Biochemist: The target is a LysR substrate-binding domain-containing protein from Actinomycetes: MLDAGRADASFMWLPLGEVGLHHAVVRRDRRAVALPPRHRLAGRATLTLADLADEPVVRPAVLTSAEAERFWLADPRPGGRPAPRGPVLPCVEDALLEVARGRGVWFAPQPLSAVIPLGGLRWVEVEDAEPFDLAVVWTDRAPQALVGRLVAEVRSVLGEGRRVRVA

The starting design is an 83-residue minibinder: MSKKRDINLIELLLKILEKIMENFGFSPKQKERFDKLIKELEEEKEEIKKAGSEDEEAEARKEAIKELIEAIYLTFFPPPFSA

This is the structural model for those sequences.
């Protein structure tokens, strides 16, 4: 992804599928699950992966590796049960439509619940799932000092977002 | 050096946005959001060049970073996908 096209740096969600990339995590968010509004779990304050043992997980059409797929599905599950596989969809809008239709659940970083039009979906934190990590990613060819500055500025903006709310 | 660094950071951000947008899986709404961010960054770069500005606050760049992160979250999929 990064090597061609002269952008020797980018933002990516971990885990990375490509070896030889450097990264610095700039944001970590707890995992939430989108549920149809009448789902038996929709009224819960939080969930566990065990609660979702029989709920198929909607999957993106593009997966970069077996590791990325296992992370997306939240595998392994408690007790070693395999995560149920749901439909493969090309975009978030289609994925959320499948959730609304009761065809599966969707995982996302918890802050997305505040910015996605809810359309009747319920978002519930999954307390024992691995978090989503957003990282700046770069190759050895990137100007290292400039990338370091970018990482610092991104971290400042994200930390300053909290200070801006306080100040 | 802050003027040169500021322009270089904006150019890096523009390259990152271009790379992110090359993925054909983005919706028209997501593309419009990225197009807006690109326009804002280009305007910031031109203002720095014109004013000879060495503005340490870099408010437009900070705002563009916020908008970029928010846009990435709105397009939330593990790395942009292709059909």
């Amino acid at each position: 992804m990064l090597d061609a096209g002269r952008a020797d740096a980018s933002f990516m969600w971990l885990p990375l599928g490509e070896v030889g990339l450097h990264h610095a995590v700039v944001r970590r968010d707890r995992r939430a699950v989108a549920l149809p509004p009448r789902h038996r779990l929709a009224g819960r304050a939080t969930l566990t992966l065990a609660d979702l043992a029989d709920e198929p997980v909607v999957r993106p059409a593009v997966l970069t590796s077996a590791e990325a797929e296992r992370f997306w599905l939240a595998d392994p599950r408690p007790g070693g049960r395999p995560a149920p596989r749901g439909p493969v969809l090309p975009c978030v809008e289609d994925a959320l439509l499948e959730v609304a239709r009761g065809r599966g659940v969707w995982f996302a970083p918890q802050p997305l619940s505040a910015v996605i039009p809810l359309g009747g979906l319920r978002w519930v934190e999954v307390e024992d799932a691995e978090p989503f990590d957003l990282a700046v990613v770069w190759t050895d060819r990137a100007p290292q000092a400039l990338v370091g500055r970018l990482v610092a500025e991104v971290r400042s903006v994200l930390g300053e977002g909290r200070r801006v709310r306080v100040a | 050096m802050s003027k040169k660094r500021d322009i270089n950071l904006i150019e890096l951000l523009l390259k990152i946005l271009e790379k992110i947008m090359e993925n054909f899986g983005f919706s028209p709404k997501q593309k419009e959001r990225f197009d807006k961010l690109i326009k804002e960054l280009e305007e910031e770069k031109e203002e720095i060049k014109k004013a000879g500005s060495e503005d340490e606050e870099a408010e437009a760049r900070k705002e563009a970073i916020k908008e970029l992160i928010e846009a990435i979250y709105l397009t939330f999929f593990p790395p942009p996908f292709s059909a």

How does it sit?

Structural biologist: Binder helix 1 lies against target L146, L150 and the A9–F11 strand. Helix 3 runs from target E153 and V157 past F11 to W13, followed by a loop reaching P60 and V92. All structures and binding effects here are computed, not measured, and may be mistaken.

Biochemist: What does I72W+F81A do?

Structural biologist: Binder I72 rests on target F11, while binder F81 grazes target V62. The predicted effect is strongly negative. No reliable pose emerges, so crowding by tryptophan is only a guess. The starting design remains the template.

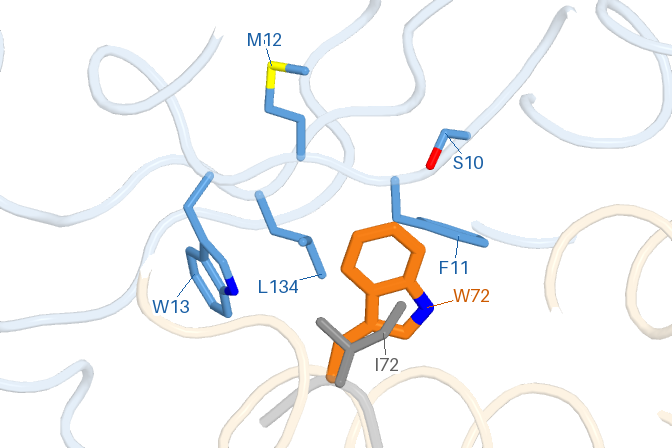
I72W near target F11 and W13, with the old side chain gray, the new one orange and target residues blue. The close-ups each come from a single predicted structure, whose polar contacts are dashed; a bond that most other predictions lack is treated as absent in the text.

Biochemist: And S27R+I72E?

Structural biologist: Binder S27 skims target E93, and I72 leans on target F11. Predicted binding is essentially unchanged, so the template stays. In a shifted pose, the arginine hardly engages, while the glutamate meets target F11 and L134 and makes a backbone hydrogen bond with W13, perhaps offsetting its charge.

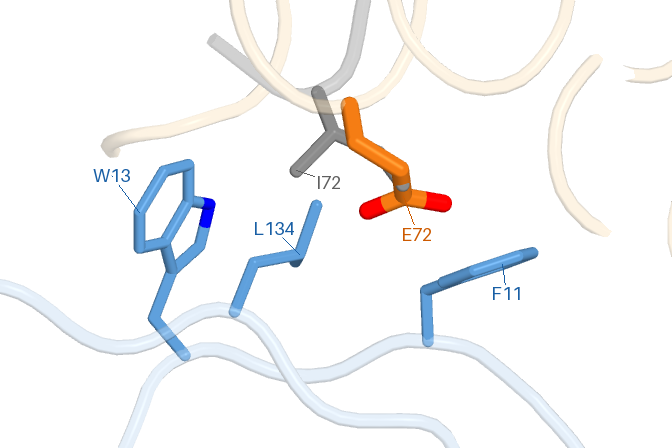
I72E with target F11, W13 and L134.

Biochemist: What about K66R+F77W?

Structural biologist: Binder K66 contacts target V157, and F77 sits against target P60, C91, V92 and W106. This step is predicted to improve binding and becomes the template. The arginine lies against the like-charged target R162 and the tryptophan only brushes target P60, so the contacts don't explain the gain.

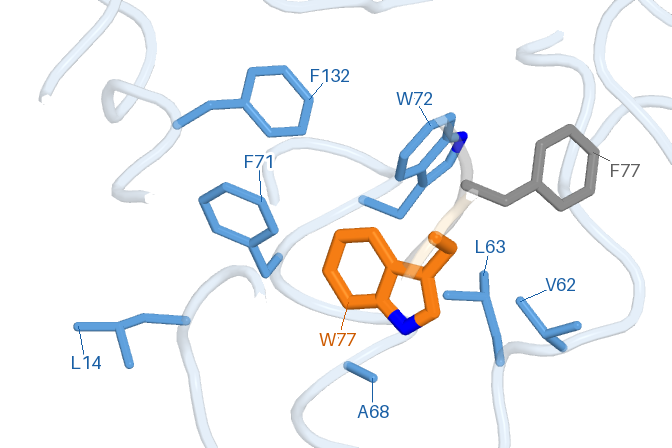
F77W with target L14, V62, F71 and W72.

Biochemist: How does R5E+P79N fare?

Structural biologist: Binder R5 presses against target R149, and P79 has no lasting contact. The predicted effect is positive, and both edits are kept. The new residues touch only lightly, but the pose moves: binder S27 hydrogen-bonds to target E93, and binder F76 reaches target W106. Relieving repulsion from R149 may contribute.

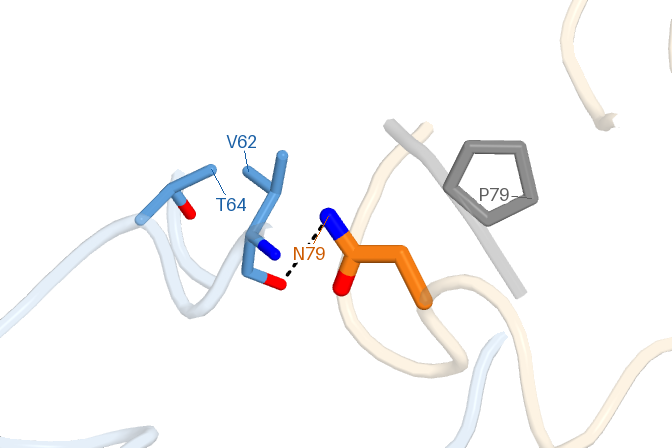
P79N with target V62 and T64, the old binder overlaid on the new pose.

Biochemist: What happens with K15M+Y73F?

Structural biologist: Binder K15 contacts target A7. Binder Y73 nestles among target W13, P109, P111, V115 and L134 and hydrogen-bonds to D29. Predicted binding is sharply reduced, and the edits are dropped. Methionine keeps the A7 contact, but in a displaced pose phenylalanine meets only target R27. The missing hydroxyl probably helps seat the ring.

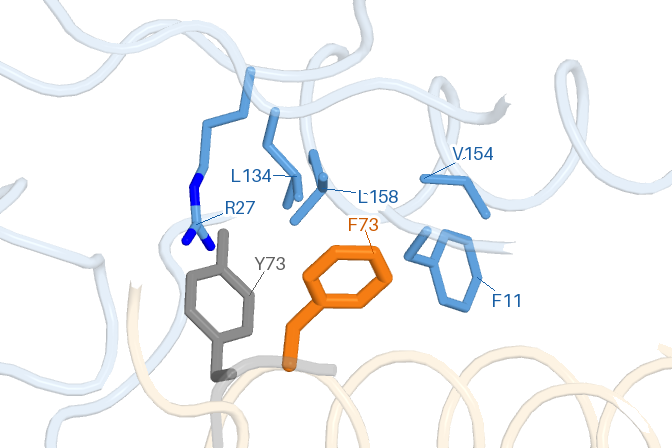
Y73F with target F11, R27 and L134, the old binder overlaid on the new pose.

Biochemist: And E5K+L13Q+Y73D?

Structural biologist: Binder E5 grazes target L146 and R149, L13 grazes target L150, and Y73 fills its pocket beside target D29. The step is predicted to impair binding severely and is discarded. No dependable pose results. Lysine near R149 and aspartate near D29 could both bring repulsion.

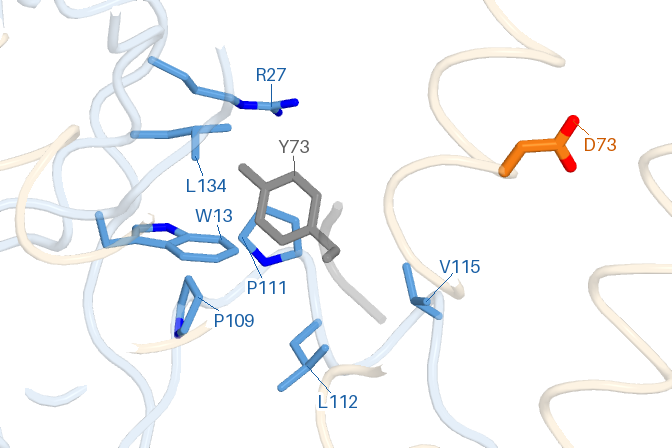
Y73D with target W13, R27 and P109, the variant overlaid on the earlier pose.

Biochemist: What of L9R+F81M?

Structural biologist: Binder L9 lies on target L146 and L150. In this template, binder F81 is well surrounded, notably by target W13, L14, P15, F71 and W72. The predicted effect is heavily negative, so neither is kept. The binder shifts, the arginine forms a salt bridge with target E153, and the methionine barely engages. That bridge apparently cannot replace the hydrophobic packing.

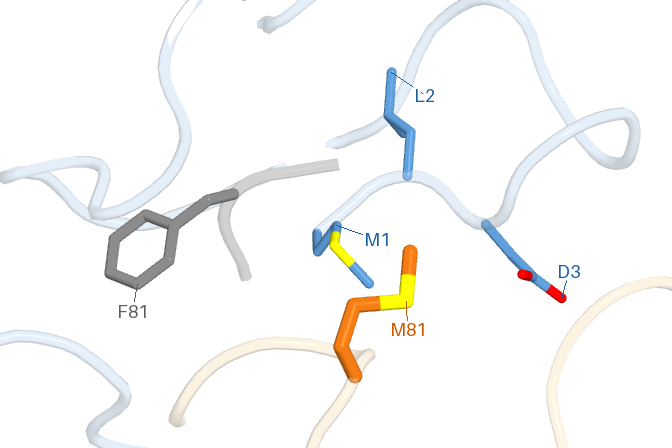
F81M with target M1, L2 and D3, the old binder overlaid on the new pose.

Biochemist: How about R61H+Y73T?

Structural biologist: Binder R61 forms a salt bridge with target E153, and Y73 occupies its pocket by target W13. Predicted binding is reduced, and the template holds. The pose shifts and histidine loses the bridge. Threonine hydrogen-bonds to target R27 and touches P111, but is probably too small to fill the pocket.

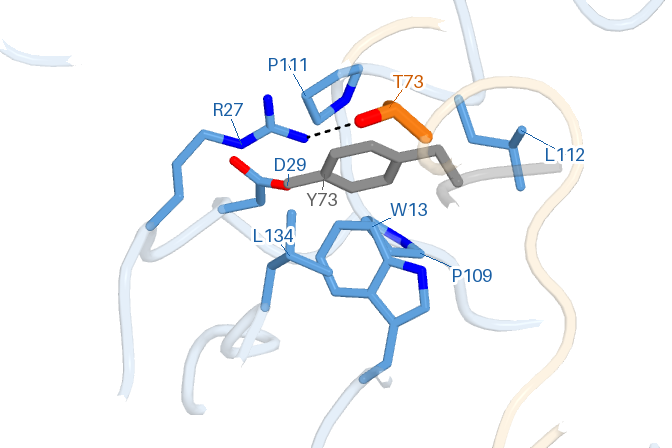
Y73T with target W13, R27, D29 and P111.

Biochemist: And R61H+I69Q+E70P?

Structural biologist: Besides that R61 bridge, binder I69 contacts target L158, and E70 contacts target V115. These edits are predicted to impair binding greatly and are set aside. Glutamine and proline keep those contacts, but the bridge goes. Proline may also distort helix 3, since binder Y73 loses target L134.

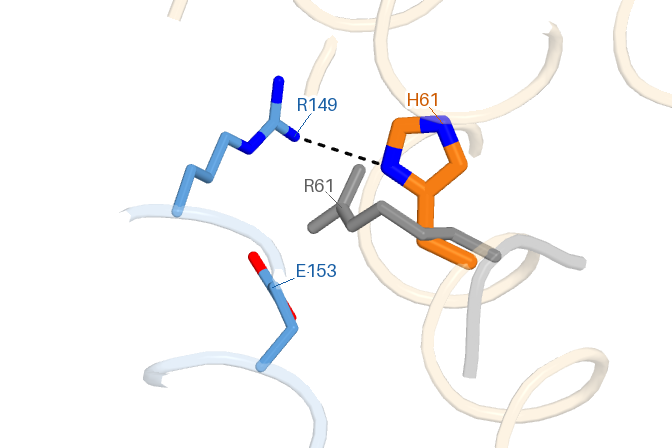
R61H with target R149 and E153.

Biochemist: What does L13F+S27V do?

Structural biologist: Binder L13 just reaches target L150, and S27 hydrogen-bonds to target E93. Predicted binding is much reduced, leaving the template in place. Phenylalanine settles on L150, but valine cannot make that bond, which may be why the pose slips and binder F76 leaves target W13.

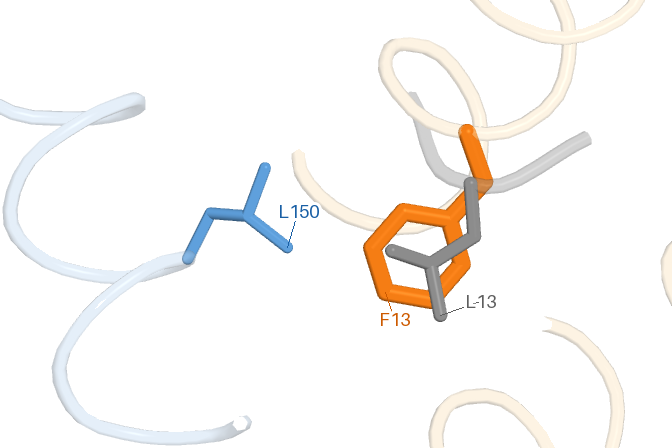
L13F with target L150.

Biochemist: And L13F+I20V+Q30L?

Structural biologist: Binder L13 again starts at the edge of target L150, while I20 contacts target M1 and Q30 contacts target V92. The predicted effect is about neutral, and nothing carries forward. Phenylalanine meets L150, valine loses contact and leucine keeps V92. L13F thus seems tolerable, casting suspicion on S27V in the previous step.

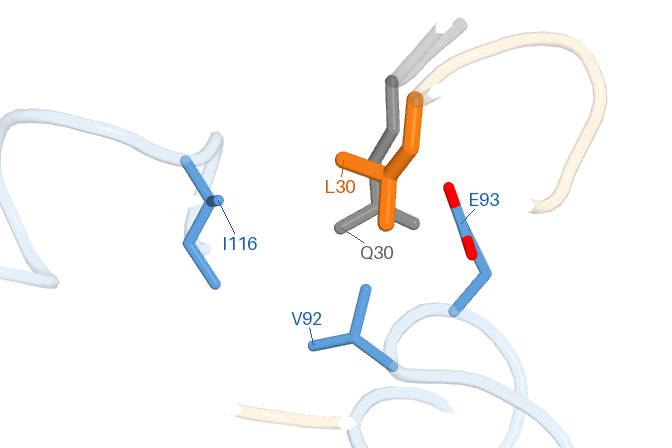
Q30L with target V92, E93 and I116.

Biochemist: What about I65Y+I69A+F76Y?

Structural biologist: Binder I65 lies on target E153, V154 and V157, and I69 on target L158. Binder F76 sits in a pocket including target W13, W72, W106, A108 and F132. The predicted effect is strongly negative, so the template stands. Binder Y65 loses V154, A69 scarcely reaches L158, and Y76 loses W106 and A108. Poorer hydrophobic fit is plausible, though no single edit can be blamed.

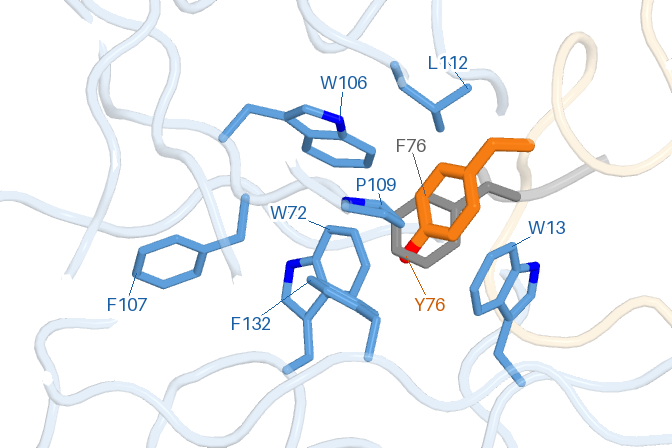
F76Y with target W13, W72, W106 and F132.

Biochemist: How does P80N+A83V fare?

Structural biologist: Binder P80 touches target W72 and shares a backbone hydrogen bond with W13, while A83 skims target M1, L2, M12 and E18. Predicted binding is about the same, and neither is adopted. Asparagine only grazes W13 and valine has no stable partner. Binder L12 and K15 gain target L2, possibly compensating.

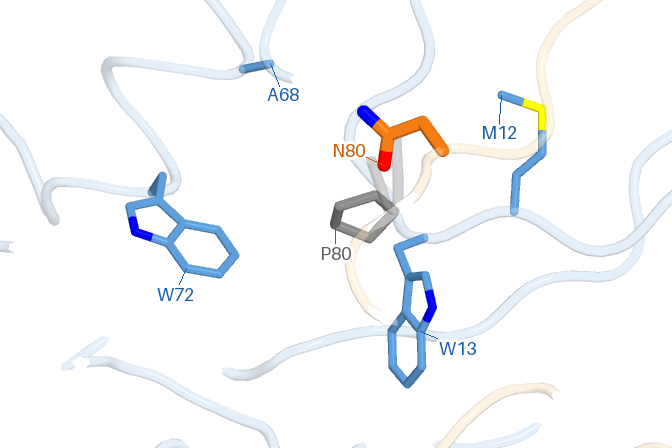
P80N with target M12, W13 and W72.

Biochemist: And I16L+R61W?

Structural biologist: Binder I16 covers target A9, S10 and F11, and R61 pairs with target E153. This step is predicted to impair binding substantially and is not retained. In a shifted pose, leucine keeps only A9, and tryptophan hydrogen-bonds to E153 without the charge pairing. Either loss could matter.

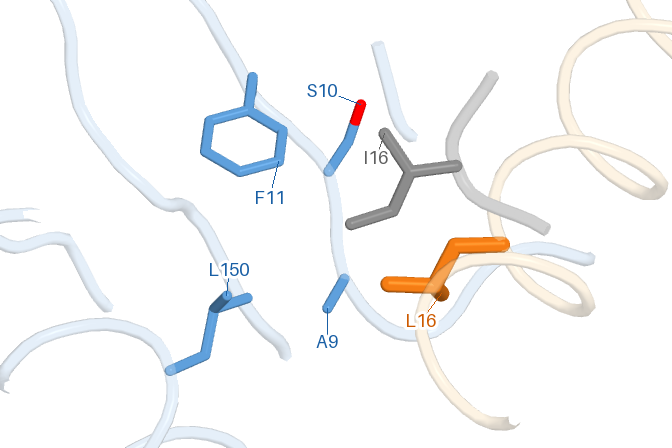
I16L with target A9, S10, F11 and L150.

Biochemist: What happens with L37V+E70D+P78Q?

Structural biologist: Binder L37 has no persistent target contact, E70 touches target V115, and P78 brushes target P60 and V62. Predicted binding is improved, making this the template. Valine stays off the interface, aspartate keeps V115, and glutamine grazes target V62, C91 and V92. The gain may be indirect: binder W77 now hydrogen-bonds to the backbone of target L89, and binder I69 trades target L158 for F11.

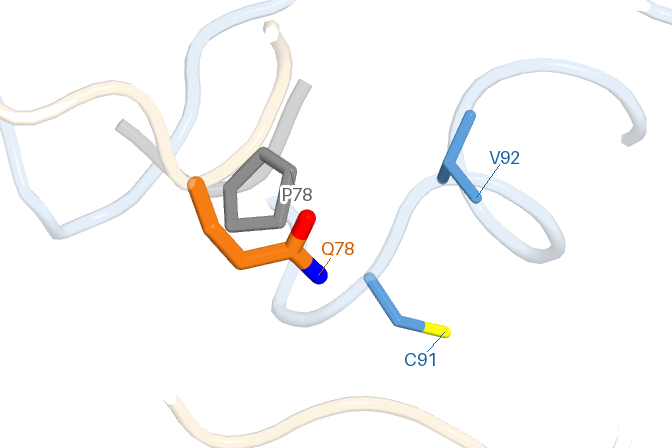
P78Q with target C91 and V92.

Biochemist: Which design is best overall?

Structural biologist: This one, combining K66R+F77W, R5E+P79N and L37V+E70D+P78Q. Its modelled interface is confident, and predicted binding is greatly improved over the start: MSKKEDINLIELLLKILEKIMENFGFSPKQKERFDKVIKELEEEKEEIKKAGSEDEEAEARKEAIRELIDAIYLTFWQNPFSA

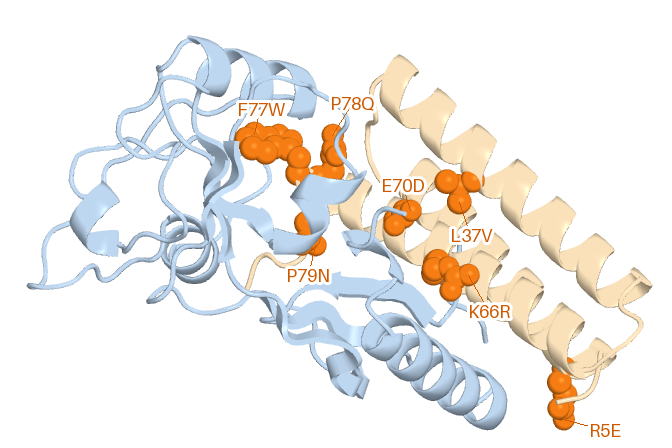
The final complex, with the target pale blue, the binder pale orange and side chains that differ from the start as orange spheres.

Biochemist: So what does this target want?

Structural biologist: Edits came in groups, so individual roles are inferred. The predictions favor binder aromatics around target W13 and W72: Y73, with its hydroxyl at target D29, F76, F81, and W77, which ends up among target P60, V92 and W106. They favor aliphatic side chains at binder 9, 16, 65 and 69, covering target F11, L150 and V154. Among polar residues, they favor binder R61 for target E153, S27 for target E93, and perhaps an acid at binder 5.

They argue against shrinking Y73 or F81, removing the Y73 hydroxyl or the R61 charge, adding charge at binder 9, or putting proline within helix 3.